Q: What is the target?

A: An Inovirus Gp2 family protein from Enterobacteriaceae, possibly just one domain of it. The binder is a nanobody. All structures and outcomes here are computed, and none is measured.

Q: These are the sequences, each numbered sequentially along its chain.

Target: MTHCHPTSTDAHLTGGDSLRKVLQQATDQYPRLVAFQLILPAVTQDTVLHFHDVVYQQVSGLAATRQLSGRPVPPTVLRWIWASPPGQTGRMLLLLNQDTFCHPRYDRPPDRCFETMKTLLRDAVSTLNDVRHHQPPEITVFRVDRTSPAQADAQYSRLRECALSLAPAATARSERISP

Starting nanobody: QVQLQESGGGLVAAGGSLRLSCAASGNISSIILMGWYRQAPGKERELVASIFSRGSTNYADSVKGRFTISRDNAKNTVYLAMASLKPEDTAVYYCAAQALSGGIFIIDPQGGYDYWGQGTQVTVSS

In silico complex, binder last:
């Protein structure tokens, strides 16, 4: 651990600073980053743990199937940003390497791959509570493709705006800087 | 607040085994993810393994098949069983945890841990 964490607050992170660091790290790590935003009925420890277990198992299964068919599959690493704004339903943003499930050399087109992931995530939501006869959640897709540099800045800005919209209102005000 | 206490480090010959322990105390019901990191002299800290409270695990490629992370819910303790140790495994090993908090929280097995232990030295002699 380097000298970048305040000792007086012990592991406390300010929402906006932590969000910027996670987004920058993920964008730097993956030439093609994808993120999925979902709205959930509640954010509790049980909800977080259950949803993670189901999604992780489903993504790992997908990766294993792709590996068996001879497709390259990088390690599966799931990054999550969770928020439960006061008086609102819970929200989450899942970030991962697009190449885990959609590799430009082996898969076409990205929109079809994203629909597969949306189905996987909707199935995971259906395992939470009694959500019978609820409509499937809307899932918004964001991507940052650094291999297309003309688009990457705008893509990152759109993802960053989504992630900051999860933050508490006080934090969101201080982060509205780039008109 | 979560406090973490590592134990089990030491000196071992190449090919040997060690088992590290990390006991958690404080607000342990809020813990979602625990993990082990290591830092060798002159190198950056790196993830070794992590485990979610319900048991799903993640491993660095360099340790897959040799290291096993596990947990004992009754003792609020996470273990790292290290087998087939190599000199390049020599490092200070740190326990880390991430917990549910109000508002926004980040779950990232490769970073974003809020709580850290003091570290325990593992030395593998050739």
């Amino acid at each position: 651990m380097t000298h970048c964490h305040p000792t007086s607050t012990d592991a406390h992170l300010t929402g906006g600073d932590s969000l910027r660091k996670v987004l920058q790290q993920a964008t730097d790590q993956y030439p093609r980053l994808v993120a999925f935003q979902l709205i959930l009925p509640a954010v509790t420890q049980d909800t977080v743990l259950h949803f993670h277990d189901v999604v992780y198992q489903q993504v790992s299964g997908l990766a294993a199937t792709r590996q068996l068919s001879g497709r390259p599959v990088p390690p599966t690493v799931l990054r999550w940003i969770w928020a439960s704004p006061p008086g609102q339903t819970g929200r989450m943003l899942l970030l991962l390497n697009q190449d885990t499930f959609c590799h430009p050399r082996y898969d076409r087109p990205p929109d079809r791959c994203f629909e597969t992931m949306k189905t996987l995530l909707r199935d995971a939501v259906s395992t939470l509570n009694d959500v019978r006869h609820h409509q499937p959640p809307e899932i918004t897709v964001f991507r940052v493709d650094r291999t297309s540099p003309a688009q990457a800045d705008a893509q990152y800005s759109r993802l960053r705006e989504c992630a900051l919209s999860l933050a508490p209102a006080a934090t969101a005000r201080s982060e509205r800087i780039s008109p | 607040q979560v406090q973490l206490q590592e134990s089990g480090g030491g000196l071992v010959a190449a090919g040997g085994s060690l088992r590290l322990s990390c006991a958690a105390s404080g607000n342990i019901s809020s813990i979602i993810l625990m993990g082990w990191y290591r830092q060798a002299p002159g190198k950056e800290r790196e993830l070794v393994a992590s485990i979610f409270s319900r048991g799903s695990t993640n491993y660095a490629d360099s340790v897959k098949g040799r290291f096993t992370i596990s947990r004992d819910n009754a003792k609020n303790t996470v273990y790292l069983a290290m087998a087939s140790l190599k000199p390049e495994d020599t490092a200070v090993y740190y326990c880390a945890a991430q917990a549910l908090s109000g508002g926004i929280f980040i779950i990232d097995p490769q970073g974003g841990y809020d709580y850290w232990g003091q570290g325990t030295q593992v030395t593998v002699s050739s």

Where is the site?

A: It spans target helices carrying L19, V22 and Q45 to Y56, a strand from L78 to A83, and nearby loops. The nanobody's CDR3 runs along that strand, while CDR1 and CDR2 face the Q45 to Y56 stretch. Each mutation is made in the nanobody and compared with the reference, the best design so far.

Q: Is the variant with R54Y, in CDR2, predicted to bind more weakly or more strongly than the reference?

A: More weakly, the predictions say. Arginine forms a salt bridge with target D46 and lies against L49, H50 and D53. Tyrosine meets only H52 and D53, and the pose shifts. Losing the charge pair probably outweighs the new contacts elsewhere.

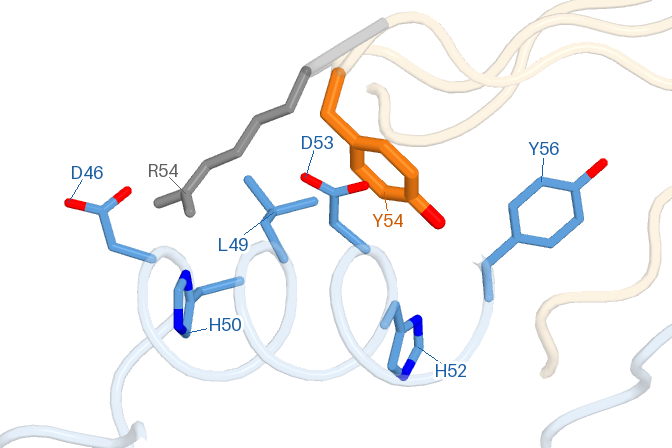
R54Y near target D46, H52 and D53, with the old side chain gray, the new one orange and target residues blue. Each close-up shows one of several predicted models, with close polar atoms joined by dashes; some don't hold up in repeat predictions, and the text doesn't count them.

Q: Could D108S, in CDR3, boost the predicted affinity?

A: No, it likely reduces it sharply. Aspartate forms a salt bridge with target R79. Serine has no charge to offer, and no reliable pose emerges.

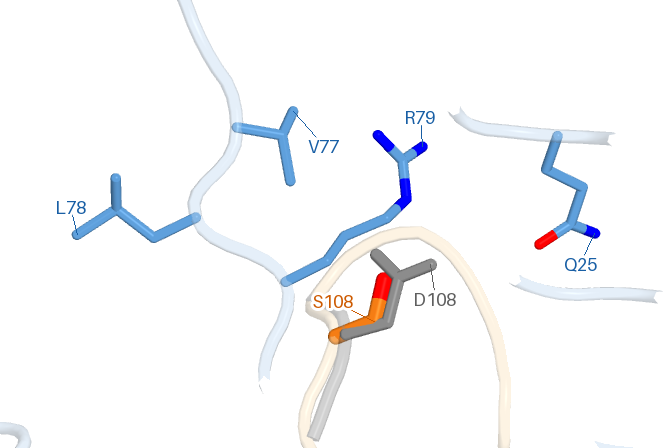
D108S beside target V77, L78 and R79.

Q: Does L100M, in CDR3, tend to improve or spoil modelled binding?

A: It is predicted to improve it, and becomes the reference. Leucine touches only target Q45. In a shifted pose, methionine also reaches V43 and T44, plausibly because it is longer and more flexible.

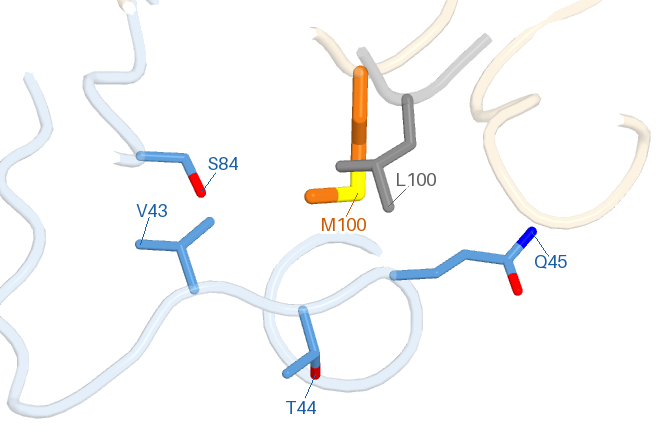
L100M beside target V43, T44 and Q45.

Q: With M100 in place, is D108S positive, negative or null for predicted affinity?

A: Strongly negative, most likely. Again the aspartate that pairs with target R79 is gone, and the binding mode becomes uncertain.

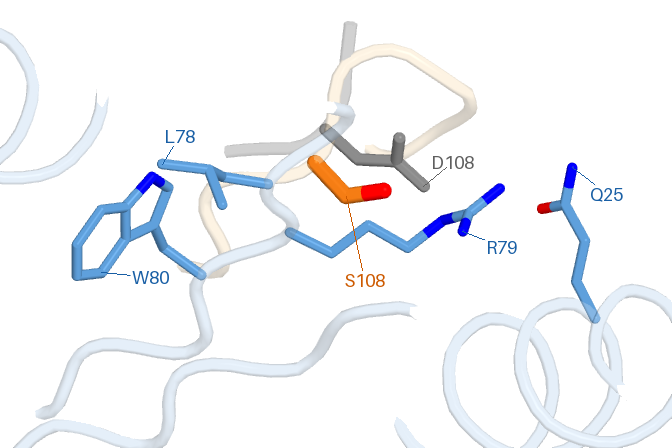
D108S laid onto the earlier design's pose, near target R79 and W80.

Q: What affinity change is expected for R54Y on this reference?

A: A decrease. Arginine's salt bridge to target D46 and contact with L49 are lost, and the ring's contacts with H52 and D53 apparently cannot replace them.

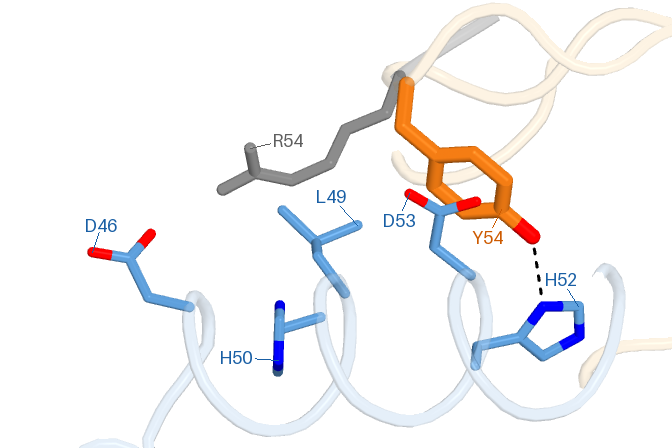
R54Y among target D46, L49, H52 and D53.

Q: Would T57Y+M100A+G103N be expected to bind better or worse?

A: Worse, as modelled. In CDR2, Y57 turns a faint contact with target Y56 into a backbone hydrogen bond. In CDR3, N103 keeps its backbone bond to target S84 and adds P85, but A100 loses methionine's hold on V43 to Q45. The pose shifts and CDR1 loses contacts. The blame cannot be assigned to one mutation.

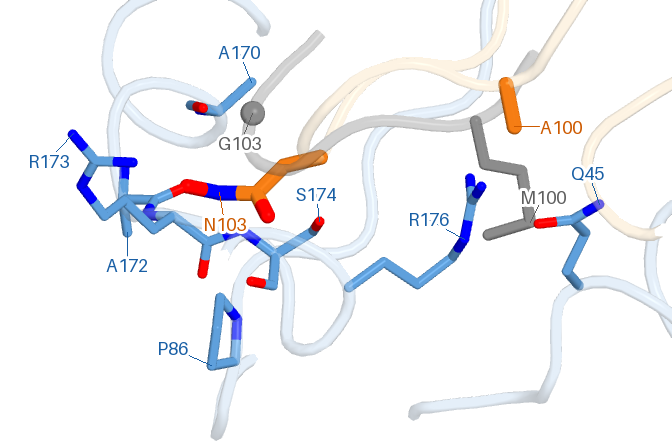
G103N and M100A, with target Q45, P86 and R176.

Q: Is the variant with I104N, in CDR3, predicted to bind more weakly or more strongly?

A: Much more weakly, most likely. Isoleucine nestles among target L19, A83, L166 and A167. Asparagine keeps only A83, and the pose moves. A polar amide seems ill suited to this hydrophobic patch.

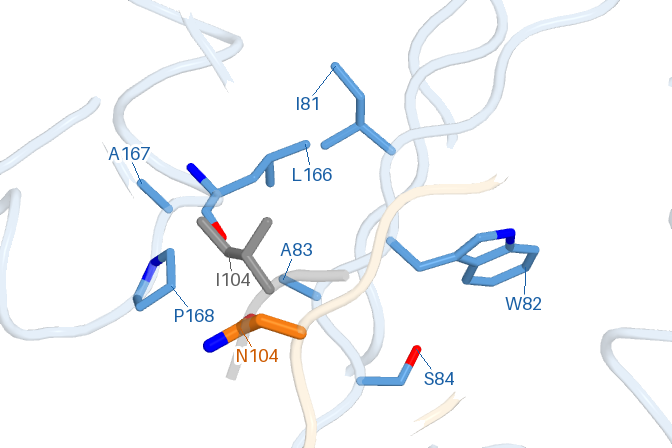
I104N near target A83, L166 and A167.

Q: Could D108Q boost the computed affinity?

A: No, a steep drop is predicted. Glutamine can form hydrogen bonds but cannot replace the salt bridge to target R79, and no dependable pose results. Together with serine, this suggests the charge matters.

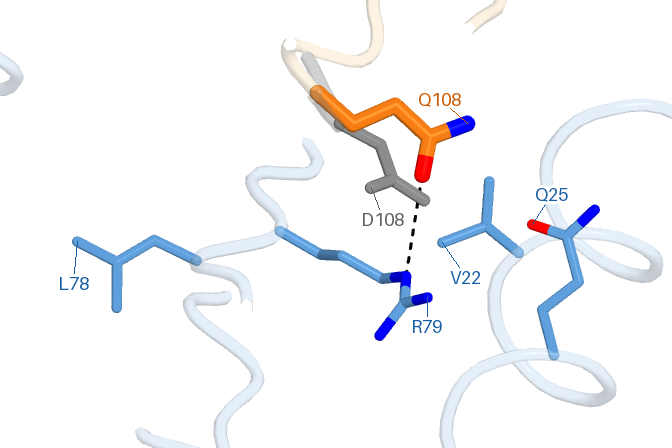
D108Q near target Q25 and R79.

Q: Does G112P, in CDR3, improve or spoil predicted binding?

A: It likely improves it, and is carried forward. Glycine has no lasting target contact, whereas proline rests against target S18. Proline may also stiffen the loop. The gain comes despite binder I31 losing its bond to target Q45, and binder Q110 its contacts with Q29 and V77.

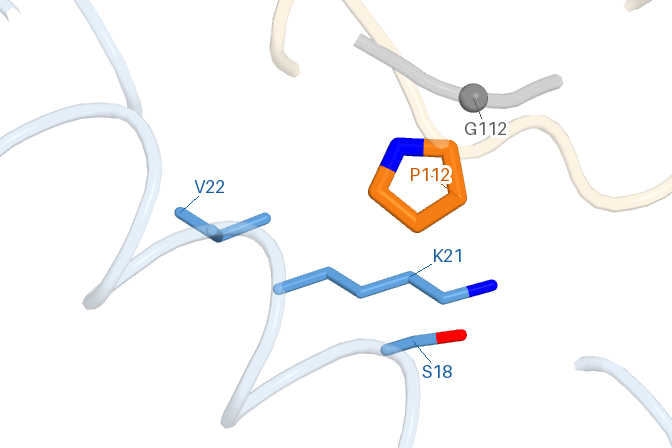
G112P beside target S18, K21 and V22.

Q: Is I107L, in CDR3, positive, negative or null?

A: Null, most likely, so the reference stays. Both residues lie against target W80 and bond to its backbone. Leucine trades target H52 for W82, apparently an even exchange.

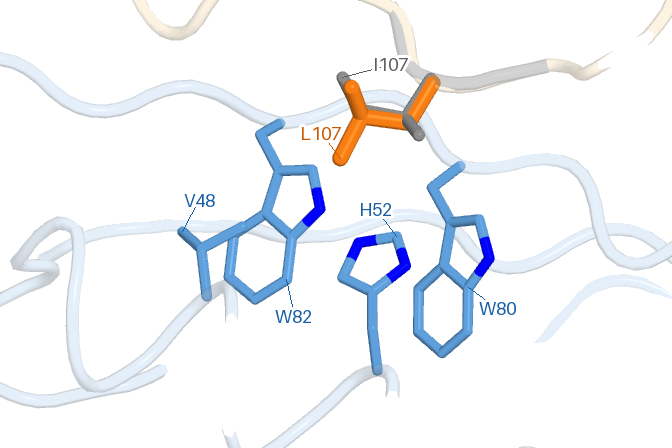
I107L among target H52, W80 and W82.

Q: What affinity change is expected for S29H+I31S+R54T?

A: A large decrease. In CDR1, H29 loses serine's backbone bond to target Q45, and S31 loses isoleucine's faint touch there. T54 gives up target L49 and H50 for a hydrogen bond to D53. The pose shifts, and binder I32 and M100 shed contacts too. These scattered losses may add up.

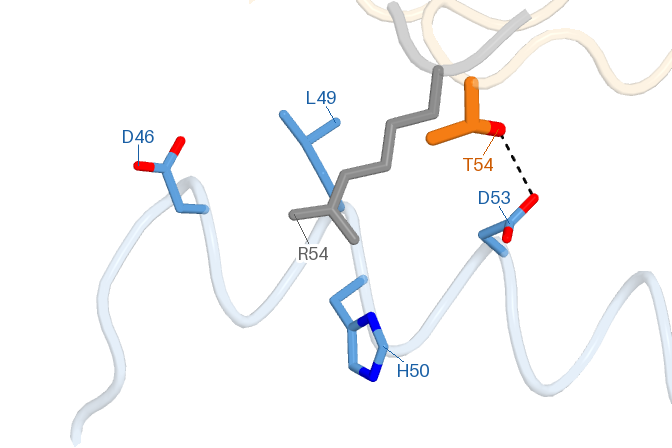
R54T near target L49, H50 and D53.

Q: Would S56Y+G103L+I107M be expected to bind better or worse?

A: Far worse, by prediction. Each keeps its old contacts and adds one: the CDR2 tyrosine a hydrogen bond to target D53, L103 a contact with P86, and M107 one with L49. But the pose shifts, and binder I32 and F52 lose their packing. The added bulk may be hard to accommodate, though no single cause is isolated.

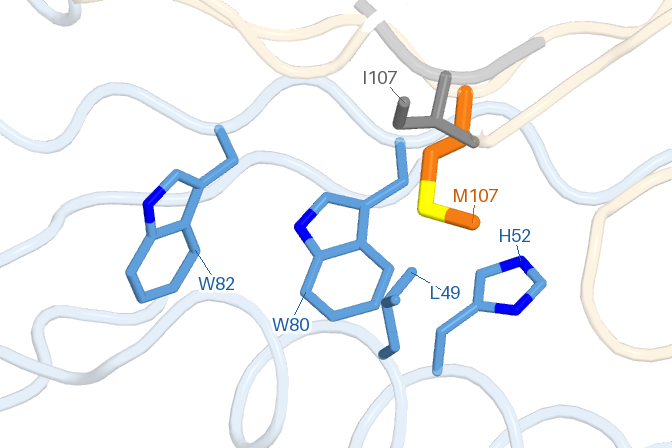
I107M among target L49, H52, W80 and W82.

Q: Is I32V+F52T+I104V predicted to bind more weakly or more strongly?

A: Probably neither, so the reference stands. V32 keeps target L49 but loses V48, and T52 only grazes H52, where phenylalanine packs. V104 keeps target A167 and gains A83, losing L19, I81 and L166. A new salt bridge from binder R54 to target D53 may offset the trimming.

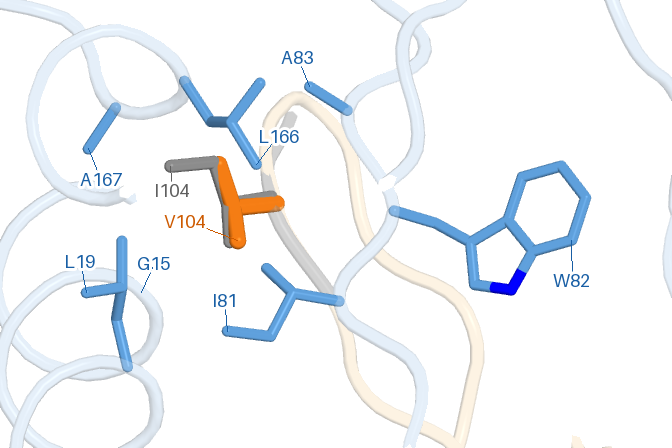
I104V among target L19, A83, L166 and A167.

Q: Could I32T+R54Y+G103S boost the predicted affinity?

A: Yes, it likely does, and all three are carried forward. T32 retains just a brush with target L49, losing V48. Y54 lies against target H52, D53 and Y56 and hydrogen-bonds to W80. S103 keeps the backbone bond to target S84 and adds P85. In the shifted pose, binder M100 gains a backbone bond to Q45, and binder I106 reaches I81.

Unlike in the earlier R54Y trials, the arginine being replaced has no salt bridge to target D46, so there may be less to lose. Still, no one mutation can claim the gain.

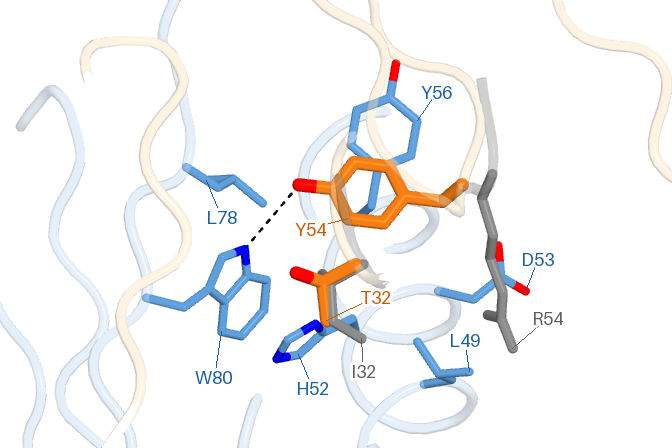
R54Y and I32T near target L49, H52, Y56 and W80, with the old binder laid onto the new pose.

Q: Does Y54S improve or spoil modelled binding?

A: It is predicted to spoil it badly. Serine hydrogen-bonds to target D53 but loses the ring's packing and the bond to W80. The pose moves, undoing the M100 bond to target Q45 and the I106 contact with I81.

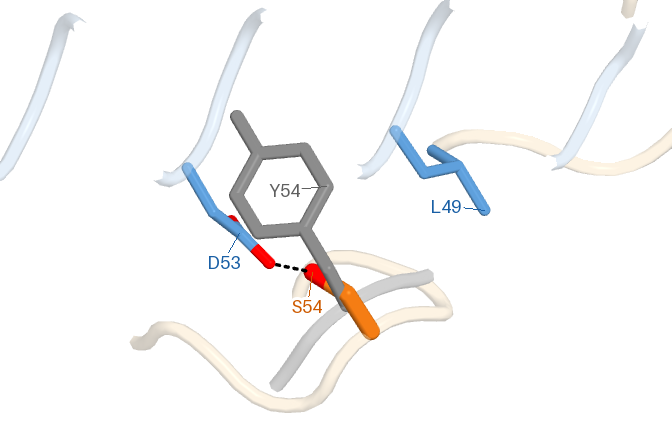
Y54S near target L49 and D53, with the old binder laid onto the new pose.

Q: Is Y54V positive, negative or null?

A: Strongly negative, most likely. Valine touches only target D53, and those same M100 and I106 contacts vanish as the pose shifts. Neither a small polar nor a small hydrophobic residue substitutes, suggesting this pose needs tyrosine's reach, ring or hydroxyl.

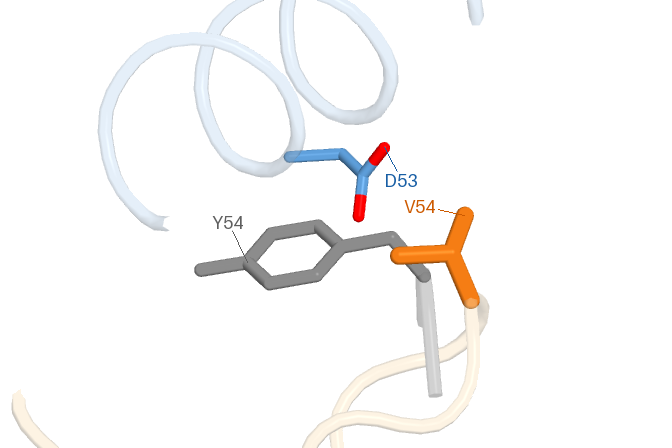
Y54V beside target D53, with the old binder laid onto the new pose.

Q: Which design is best overall?

A: The one with I32T+R54Y+L100M+G103S+G112P, predicted to bind far better than the start, with a confidently modelled interface.

Final nanobody: QVQLQESGGGLVAAGGSLRLSCAASGNISSITLMGWYRQAPGKERELVASIFSYGSTNYADSVKGRFTISRDNAKNTVYLAMASLKPEDTAVYYCAAQAMSGSIFIIDPQGPYDYWGQGTQVTVSS

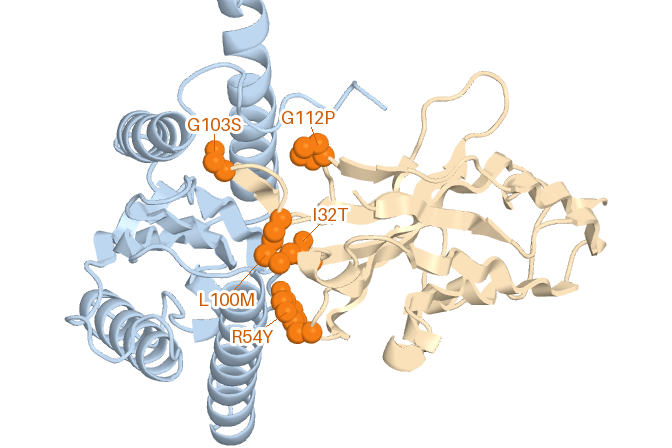
The final complex, target pale blue and binder pale orange, with side chains that differ from the start as orange spheres.

Q: What does this target want from a binder?

A: The predictions favor a CDR3 whose backbone pairs with target W80, W82 and S84 through binder positions 107, 105 and 103. Along it, they favor hydrophobic side chains at 104 to 107, with I104 against target L166 and A167, and aspartate at 108 facing R79. Methionine suits 100, beside target Q45, and proline suits 112. Tyrosine at 54 is favored only alongside the other final mutations, where it reaches target W80.

They argue against removing the charge at 108, putting polar asparagine at 104, shrinking Y54 in the final pose, and enlarging 56, 103 and 107 together.